# Substitutions in a minibinder against a DUF1795 protein

The target is a DUF1795 domain-containing protein from Nocardioides.

Target sequence: MRITLPEGWLYVEEPEPDVILRAQAAHPAASGFSATLCIPVGEATAQDLIDEQREVGEALLDSLVRPDLEDLDIHDVSGRDAGYLRVAHQAEGRELITESWCWVIDGARWVVLATVDCSDYADYCDLIEDIVHSFEPPGLAMAR

Starting binder sequence: MEVYEYELTEEELEILRESKPKRGAFKSFAREVFAERNGGLSAEDLITKKRRYYDDDGIEIRHYTFFDENGEVIDEIELILR

Co-folded model of the target and the binder:
Amino acid sequence: MRITLPEGWLYVEEPEPDVILRAQAAHPAASGFSATLCIPVGEATAQDLIDEQREVGEALLDSLVRPDLEDLDIHDVSGRDAGYLRVAHQAEGRELITESWCWVIDGARWVVLATVDCSDYADYCDLIEDIVHSFEPPGLAMAR
Amino acid sequence: MEVYEYELTEEELEILRESKPKRGAFKSFAREVFAERNGGLSAEDLITKKRRYYDDDGIEIRHYTFFDENGEVIDEIELILR
Repeated sequence: MRITLPEGWLYVEEPEPDVILRAQAAHPAASGFSATLCIPVGEATAQDLIDEQREVGEALLDSLVRPDLEDLDIHDVSGRDAGYLRVAHQAEGRELITESWCWVIDGARWVVLATVDCSDYADYCDLIEDIVHSFEPPGLAMAR
Repeated sequence: MEVYEYELTEEELEILRESKPKRGAFKSFAREVFAERNGGLSAEDLITKKRRYYDDDGIEIRHYTFFDENGEVIDEIELILR
């Protein structure tokens, strides 16, 4: 697996077996929140990408505080279709946005989750998308 | 079918870049362009595919493909961010 993080982002030690990477910006954004990124991996259980994306969205909505699903569509990410969604939610006195990109590859579901403070989103969303475009899940990159 | 190219004005870009959420604002703008081009048809319930890239001159392009219920392309709209 490959991913390119911007200068000043730090890898965080991961305690969970099904999350292969956690990272965060080393410096807080203007809001005081440090943007975060993680990559959970699991077994795909739905028929296609859109249904798997819906399952990812349902899991996020079940786990987040006061969630509001703002968007759900498909993104072309470096020539591959990814299920995209964006959820507004709340944590520790903050309004946050979490974005999810989901791929189904050889029966595995790869998800990139990125979280920023809502007030920082305009400054970070393009950077986050650039990070997501650099993500190469294992196996698929080797098959090329 | 030809991709419709909409060149954003400086004022439109300024508004869209400061919006929260910014990514949703660009999509909503593309949906408005879609509706104007398609007799007022709303894109709200349509599957949309987005591609963000830079052309050979480094100009940011946000490409939106709109599909009907059968998975056929209805329209393709590029927002051009000079």

All structures and effects reported here come from a model's prediction and assessment of the interface, not from measurement.

## 1. Lys20Leu/Arg52Ala

Binder Lys20, in a loop, grazes target Ser119, while Arg52, on strand 2, forms salt bridges with target Asp126 and Asp130 and lies against Glu129. The candidate ranks worse than the starting design, which remains the working design. Neither new residue keeps a steady contact. Losing the charge pairs with the acidic target helix is the likely cause, although the substitutions are not tested separately.

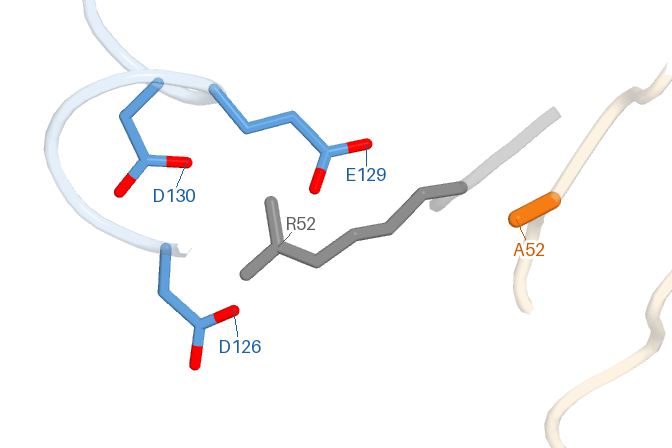
Arg52Ala, with the old side chain in gray, the new one in orange, and target Asp126, Glu129 and Asp130 in blue. Only one of the repeated predictions is pictured each time, with dashes for its possible hydrogen bonds; the text follows the consensus of the predictions, so the two can differ.

## 2. Lys49Leu

On binder strand 2, Lys49 rests against target Ile74 and Asp76 and pairs with Asp81. Leucine is predicted to diminish binding greatly. The model cannot place this binder reliably, so its contacts are unknown, but leucine has no charge to offer Asp81, which may explain the loss.

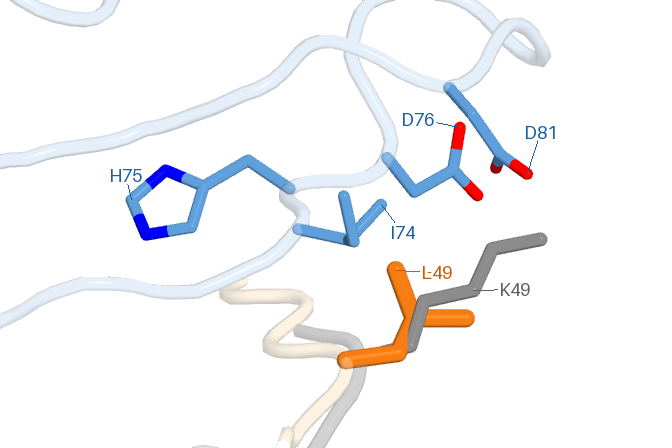
Lys49Leu beside target Ile74, His75, Asp76 and Asp81.

## 3. Lys20Pro

Proline replaces the binder loop lysine that grazes target Ser119. The candidate ranks better and becomes the working design. Pro20 makes no lasting contact, but binder Arg23, on helix 2, trades its bonds to target Glu99, Glu129 and the Cys125 backbone for a salt bridge with Glu70 and contact with Ile97. Proline restricts the backbone, so it may act by shaping the loop leading into that helix.

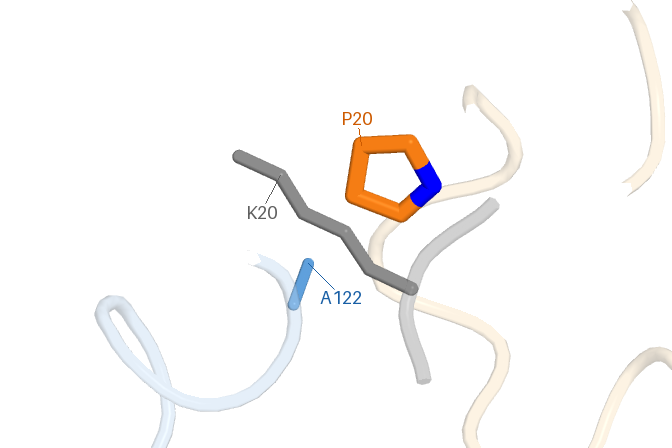
Lys20Pro near target Ala122, with the old binder superimposed on the new pose.

## 4. Arg51Phe

Binder Arg51, on strand 2, lies against target Asp76. With phenylalanine here, the binder is less likely to bind, by the model. The ring still touches Asp76, which suggests that arginine's positive charge is useful near this acid even without a salt bridge.

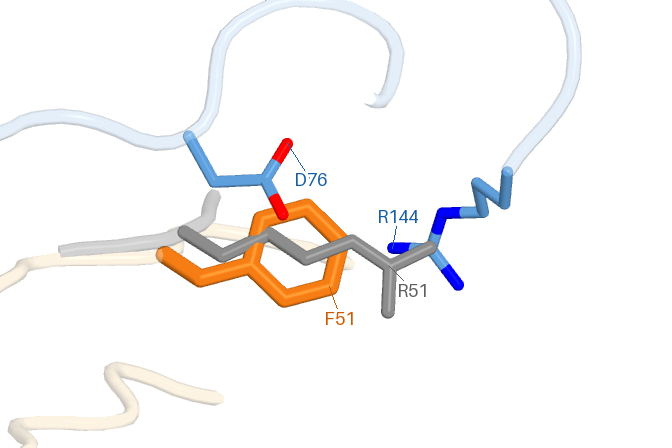
Arg51Phe with target Asp76 and Arg144.

## 5. Lys50Tyr/Arg51Phe

Binder Lys50, on strand 2, makes backbone hydrogen bonds with target Ile74 and Asp76, touches His75 and forms a salt bridge with Glu129; its neighbor Arg51 contacts Asp76. The pair of substitutions ranks worse. Strand pairing and the His75 and Asp76 contacts survive, but the salt bridge goes, and binder Arg23 shifts from target Glu70 to Glu99. Because Arg51Phe is unfavorable alone, the tyrosine need not be at fault.

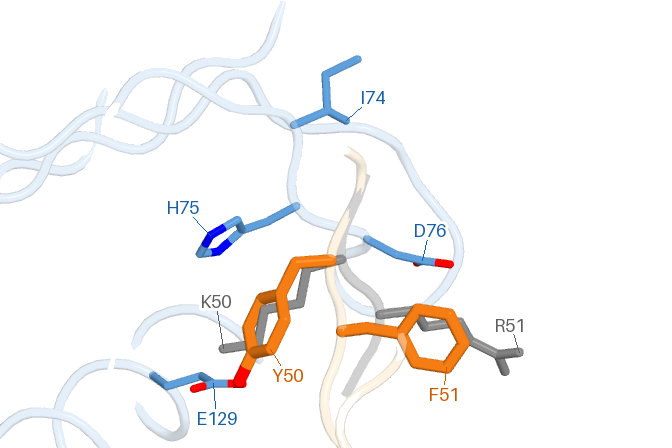
Lys50Tyr/Arg51Phe with target Ile74, His75, Asp76 and Glu129.

## 6. Ile47Val/Lys50Glu/Arg51Phe

Binder loop residue Ile47 only brushes target Ile74, Lys50 pairs with the target strand and Glu129, and Arg51 meets Asp76. This candidate is far less likely to bind, by the model, and has no dependable bound structure. Removing two positive charges and adding a negative one probably suits this acidic surface poorly, though each substitution's share is unknown.

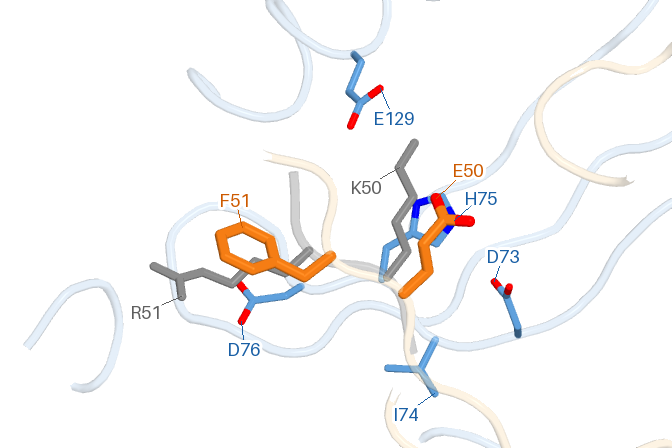
Lys50Glu/Arg51Phe with target Asp73, Ile74, His75, Asp76 and Glu129.

## 7. Arg51Tyr

Tyrosine takes the place of the binder arginine lying against target Asp76. The substitution is predicted to diminish binding. Tyr51 keeps that contact, while binder Arg52 loses its packing against target Asp126. Both aromatic replacements fall short of arginine, consistent with a preference for positive charge here.

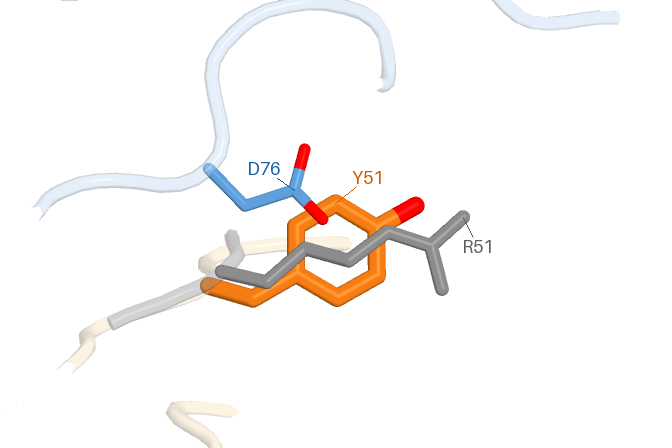
Arg51Tyr beside target Asp76.

## 8. Lys27Tyr

From binder helix 2, Lys27 forms salt bridges with both Asp71 and Asp73 on the target strand. The tyrosine candidate ranks far worse, and the model finds no convincing placement for it. A bulky, neutral ring presumably cannot stand in for a charge shared between two aspartates.

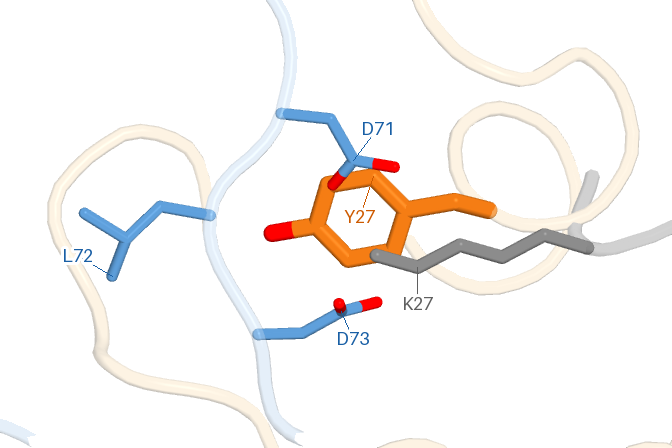
Lys27Tyr with target Asp71, Leu72 and Asp73.

## 9. Lys27Glu/Lys50Leu

Both binder lysines engage target acids: Lys27 reaches Asp71 and Asp73, and Lys50 reaches Glu129. Together the substitutions are predicted to diminish binding sharply. The resulting complex is too uncertain for contacts to be read. Neither replacement can form the original salt bridges, and Glu27 probably adds repulsion.

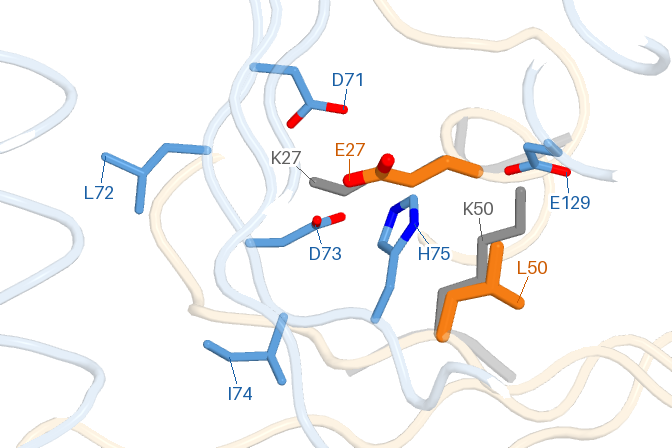
Lys27Glu/Lys50Leu overlaid on the earlier design's pose, with target Asp71, Asp73, His75 and Glu129.

## 10. Arg23Lys/Lys50Tyr

Binder Arg23 pairs with target Glu70 and lies against Ile97, Tyr121 and the like-charged Arg86, while binder Lys50 touches His75 and pairs with Glu129. The candidate is more likely to bind, by the model, and both substitutions enter the working design.

Lys23 now forms salt bridges with target Glu99 and Glu129. Tyr50 keeps the strand pairing, rests on His75 and Glu129, and hydrogen-bonds to the latter. Binder Pro21 also gains contact with target Tyr121, and Lys22 bonds to the Ala122 backbone. The substitutions may be complementary, with Lys23 leaving Arg86 and taking over the charge pair that position 50 gives up, but neither is tested alone.

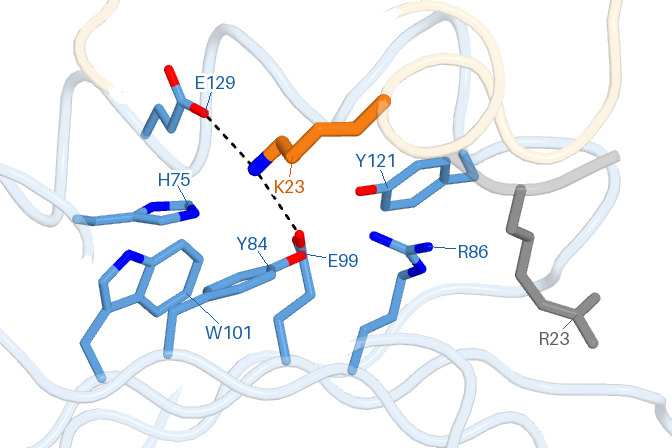
Arg23Lys with target Arg86, Glu99, Tyr121 and Glu129, the old binder superimposed on the new pose.

## 11. Ile47Leu

Binder Ile47, in the loop before strand 2, makes only glancing contact with target Ile74. The candidate ranks about the same and is not adopted. Leu47 brushes target Ile50, Asp73 and Ile74, so exchanging similar side chains at this peripheral site appears to matter little.

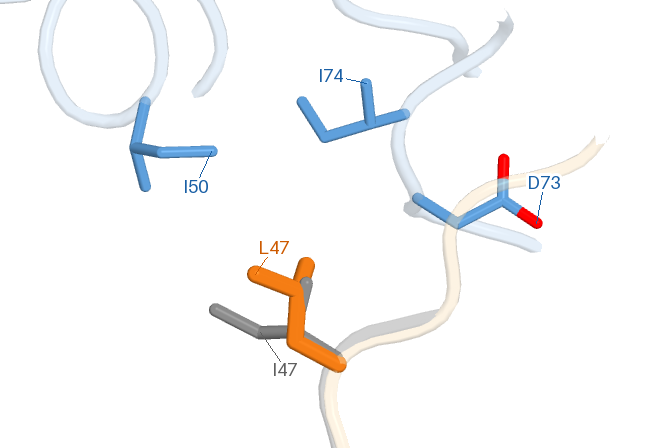
Ile47Leu near target Ile50, Asp73 and Ile74.

## 12. Tyr50Ile

Besides pairing with the target strand, binder Tyr50 contacts His75 and hydrogen-bonds to Glu129. Isoleucine ranks worse. It preserves the backbone bonds and touches target Asp73 and His75, but no longer reaches Glu129. Tyrosine's advantage probably lies in a ring and hydroxyl that span the gap from the target's strand to its helix.

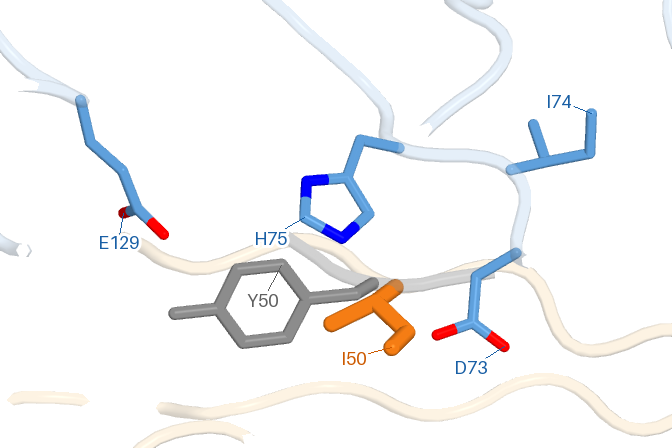
Tyr50Ile with target Asp73, Ile74, His75 and Glu129.

## 13. Lys27Glu

This substitution reverses the charge of the binder lysine that bridges target Asp71 and Asp73. By the model, the candidate is much less likely to bind. Glu27 sits close to both aspartates, and binder Lys22 leaves target Ala122 and Asp126 for Glu70. Repulsion in place of attraction seems to disturb the seating of helix 2.

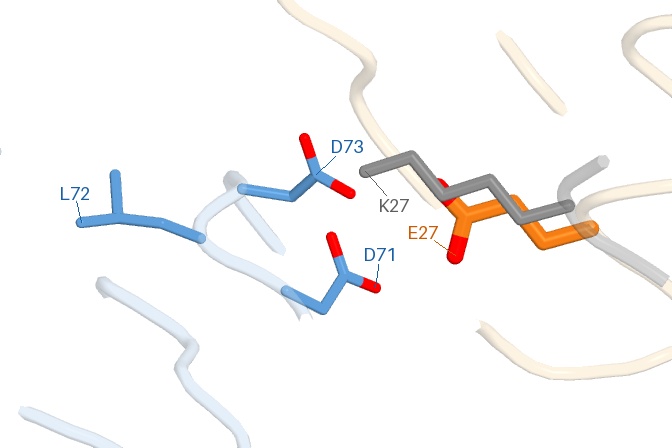
Lys27Glu with target Asp71, Leu72 and Asp73.

## 14. Lys22Gln/Thr48Val/Arg62Ile

Binder Lys22, on helix 2, and Arg62, on strand 3, both form salt bridges with target Asp126, and Lys22 also contacts Ala122 and Cys125. Binder Thr48, on strand 2, bonds through its backbone to target Ile74. The combination is predicted to diminish binding. Val48 retains the backbone bond, but Gln22 only skims target Tyr121 and Ala122, and Ile62 has no stable contact. The lost bridges to Asp126 are a plausible cause, although no substitution is isolated.

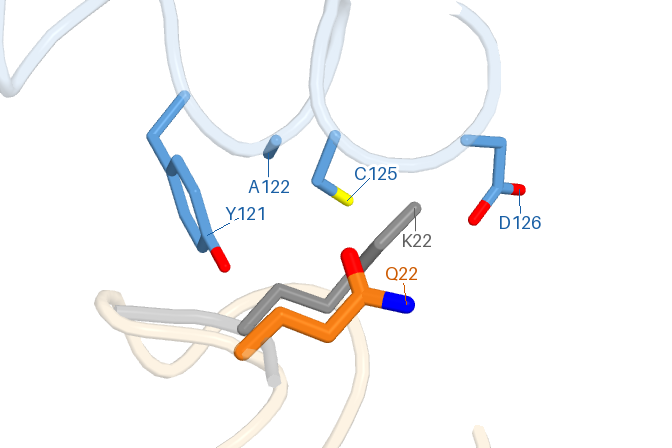
Lys22Gln with target Tyr121, Ala122, Cys125 and Asp126.

## 15. Pro21Arg/Ile47Leu/Arg62Gln

In the binder, loop residue Pro21 rests on target Tyr121, Ile47 brushes Ile74, and Arg62 pairs with Asp126. The candidate ranks better, and all three substitutions are carried forward. Arg21 forms a salt bridge with target Glu70 and lies against Ile97, Leu47 stays peripheral, and Gln62 makes no steady contact. Elsewhere, binder Lys23 and Arg52 lose their bridges to Glu99 and Asp126 but gain packing against Cys125 and Glu129, respectively. Since Ile47Leu alone changes little, the new Glu70 pair is the likeliest source of the gain, though Arg62Gln may contribute.

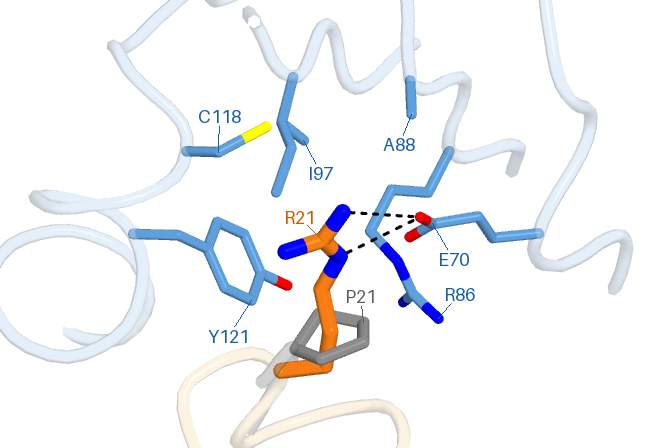
Pro21Arg with target Glu70, Arg86, Ile97 and Tyr121.

## 16. Arg21Leu/Tyr50Arg/Arg52Tyr

Binder Arg21 pairs with target Glu70, Tyr50 hydrogen-bonds to Glu129, and Arg52 bridges Glu129 and Asp130. Replacing all three is predicted to diminish binding greatly. Leu21 makes only a backbone hydrogen bond to target Arg86, Tyr52 lies against Glu129 and His133, and binder Lys22 loses its bonds to Ala122 and Asp126. Arg50 does form a salt bridge with Glu129, but this apparently cannot offset the charge pairs lost elsewhere.

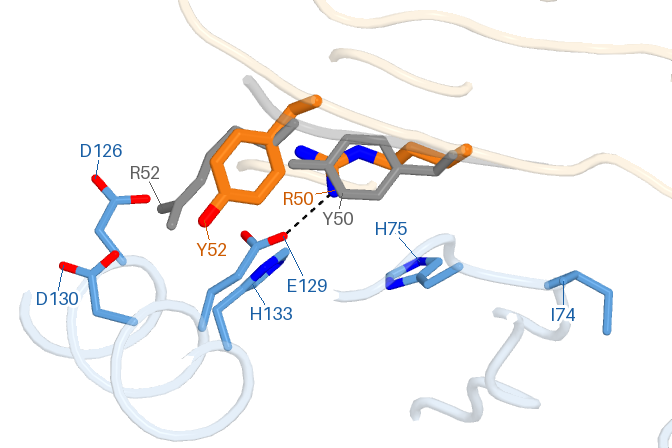
Tyr50Arg/Arg52Tyr with target His75, Asp126, Glu129, Asp130 and His133.

## 17. Arg17Phe/Arg21Asn/Lys49Met

Binder Arg17, on helix 1, has no regular target contact, whereas Arg21 and Lys49 form salt bridges with target Glu70 and Asp81, respectively. The candidate ranks worse. Phe17 is likewise unengaged, Asn21 only grazes the target, and Met49 keeps just the contact with Ile74. The two missing salt bridges probably account for the decline, in unknown proportion.

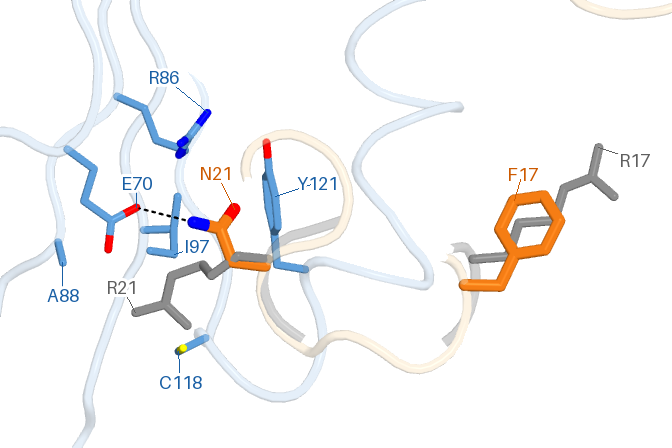
Arg17Phe/Arg21Asn with target Glu70, Arg86, Ile97 and Tyr121.

## The final design and what the predictions favor

Candidate 15 is the best overall, carrying Lys20Pro/Pro21Arg/Arg23Lys/Ile47Leu/Lys50Tyr/Arg62Gln. It ranks far better than the starting design, and its interface is predicted with confidence.

Final binder sequence: MEVYEYELTEEELEILRESPRKKGAFKSFAREVFAERNGGLSAEDLLTKYRRYYDDDGIEIQHYTFFDENGEVIDEIELILR

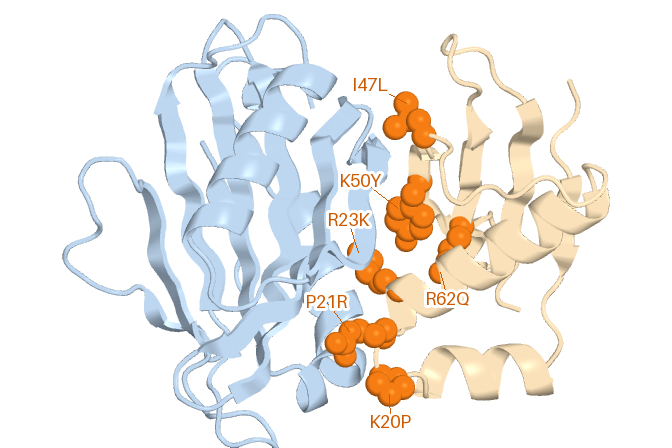
The final complex, with the target in pale blue, the binder in pale orange, and side chains that differ from the start as orange spheres.

The predictions favor a binder that pairs a strand with the target's and surrounds it with positive side chains aimed at particular acids. The backbones of binder positions 48 and 50 supply the pairing, to target Ile74 and Asp76. Along that strand, the preferred residues are lysine at 49 for Asp81, arginine at 51 beside Asp76, and arginine at 52 for Glu129 and Asp130. At 50, tyrosine reaching His75 and Glu129 is favored over isoleucine when position 23 is lysine.

Around binder helix 2, the clearest preference is for lysine at 27, between target Asp71 and Asp73. Combined substitutions also support arginine at 21 for Glu70, lysine at 22 for Asp126, and lysine at 23 for Glu129. Proline at 20 appears to help indirectly. Position 47 accepts isoleucine or leucine, and the best design does without the salt bridge from 62.

The predictions argue against placing acidic residues opposite this surface, and against exchanging the charges at 27, 49 and 51, and probably 52, for hydrophobic or aromatic side chains, even where the replacement still touches the target.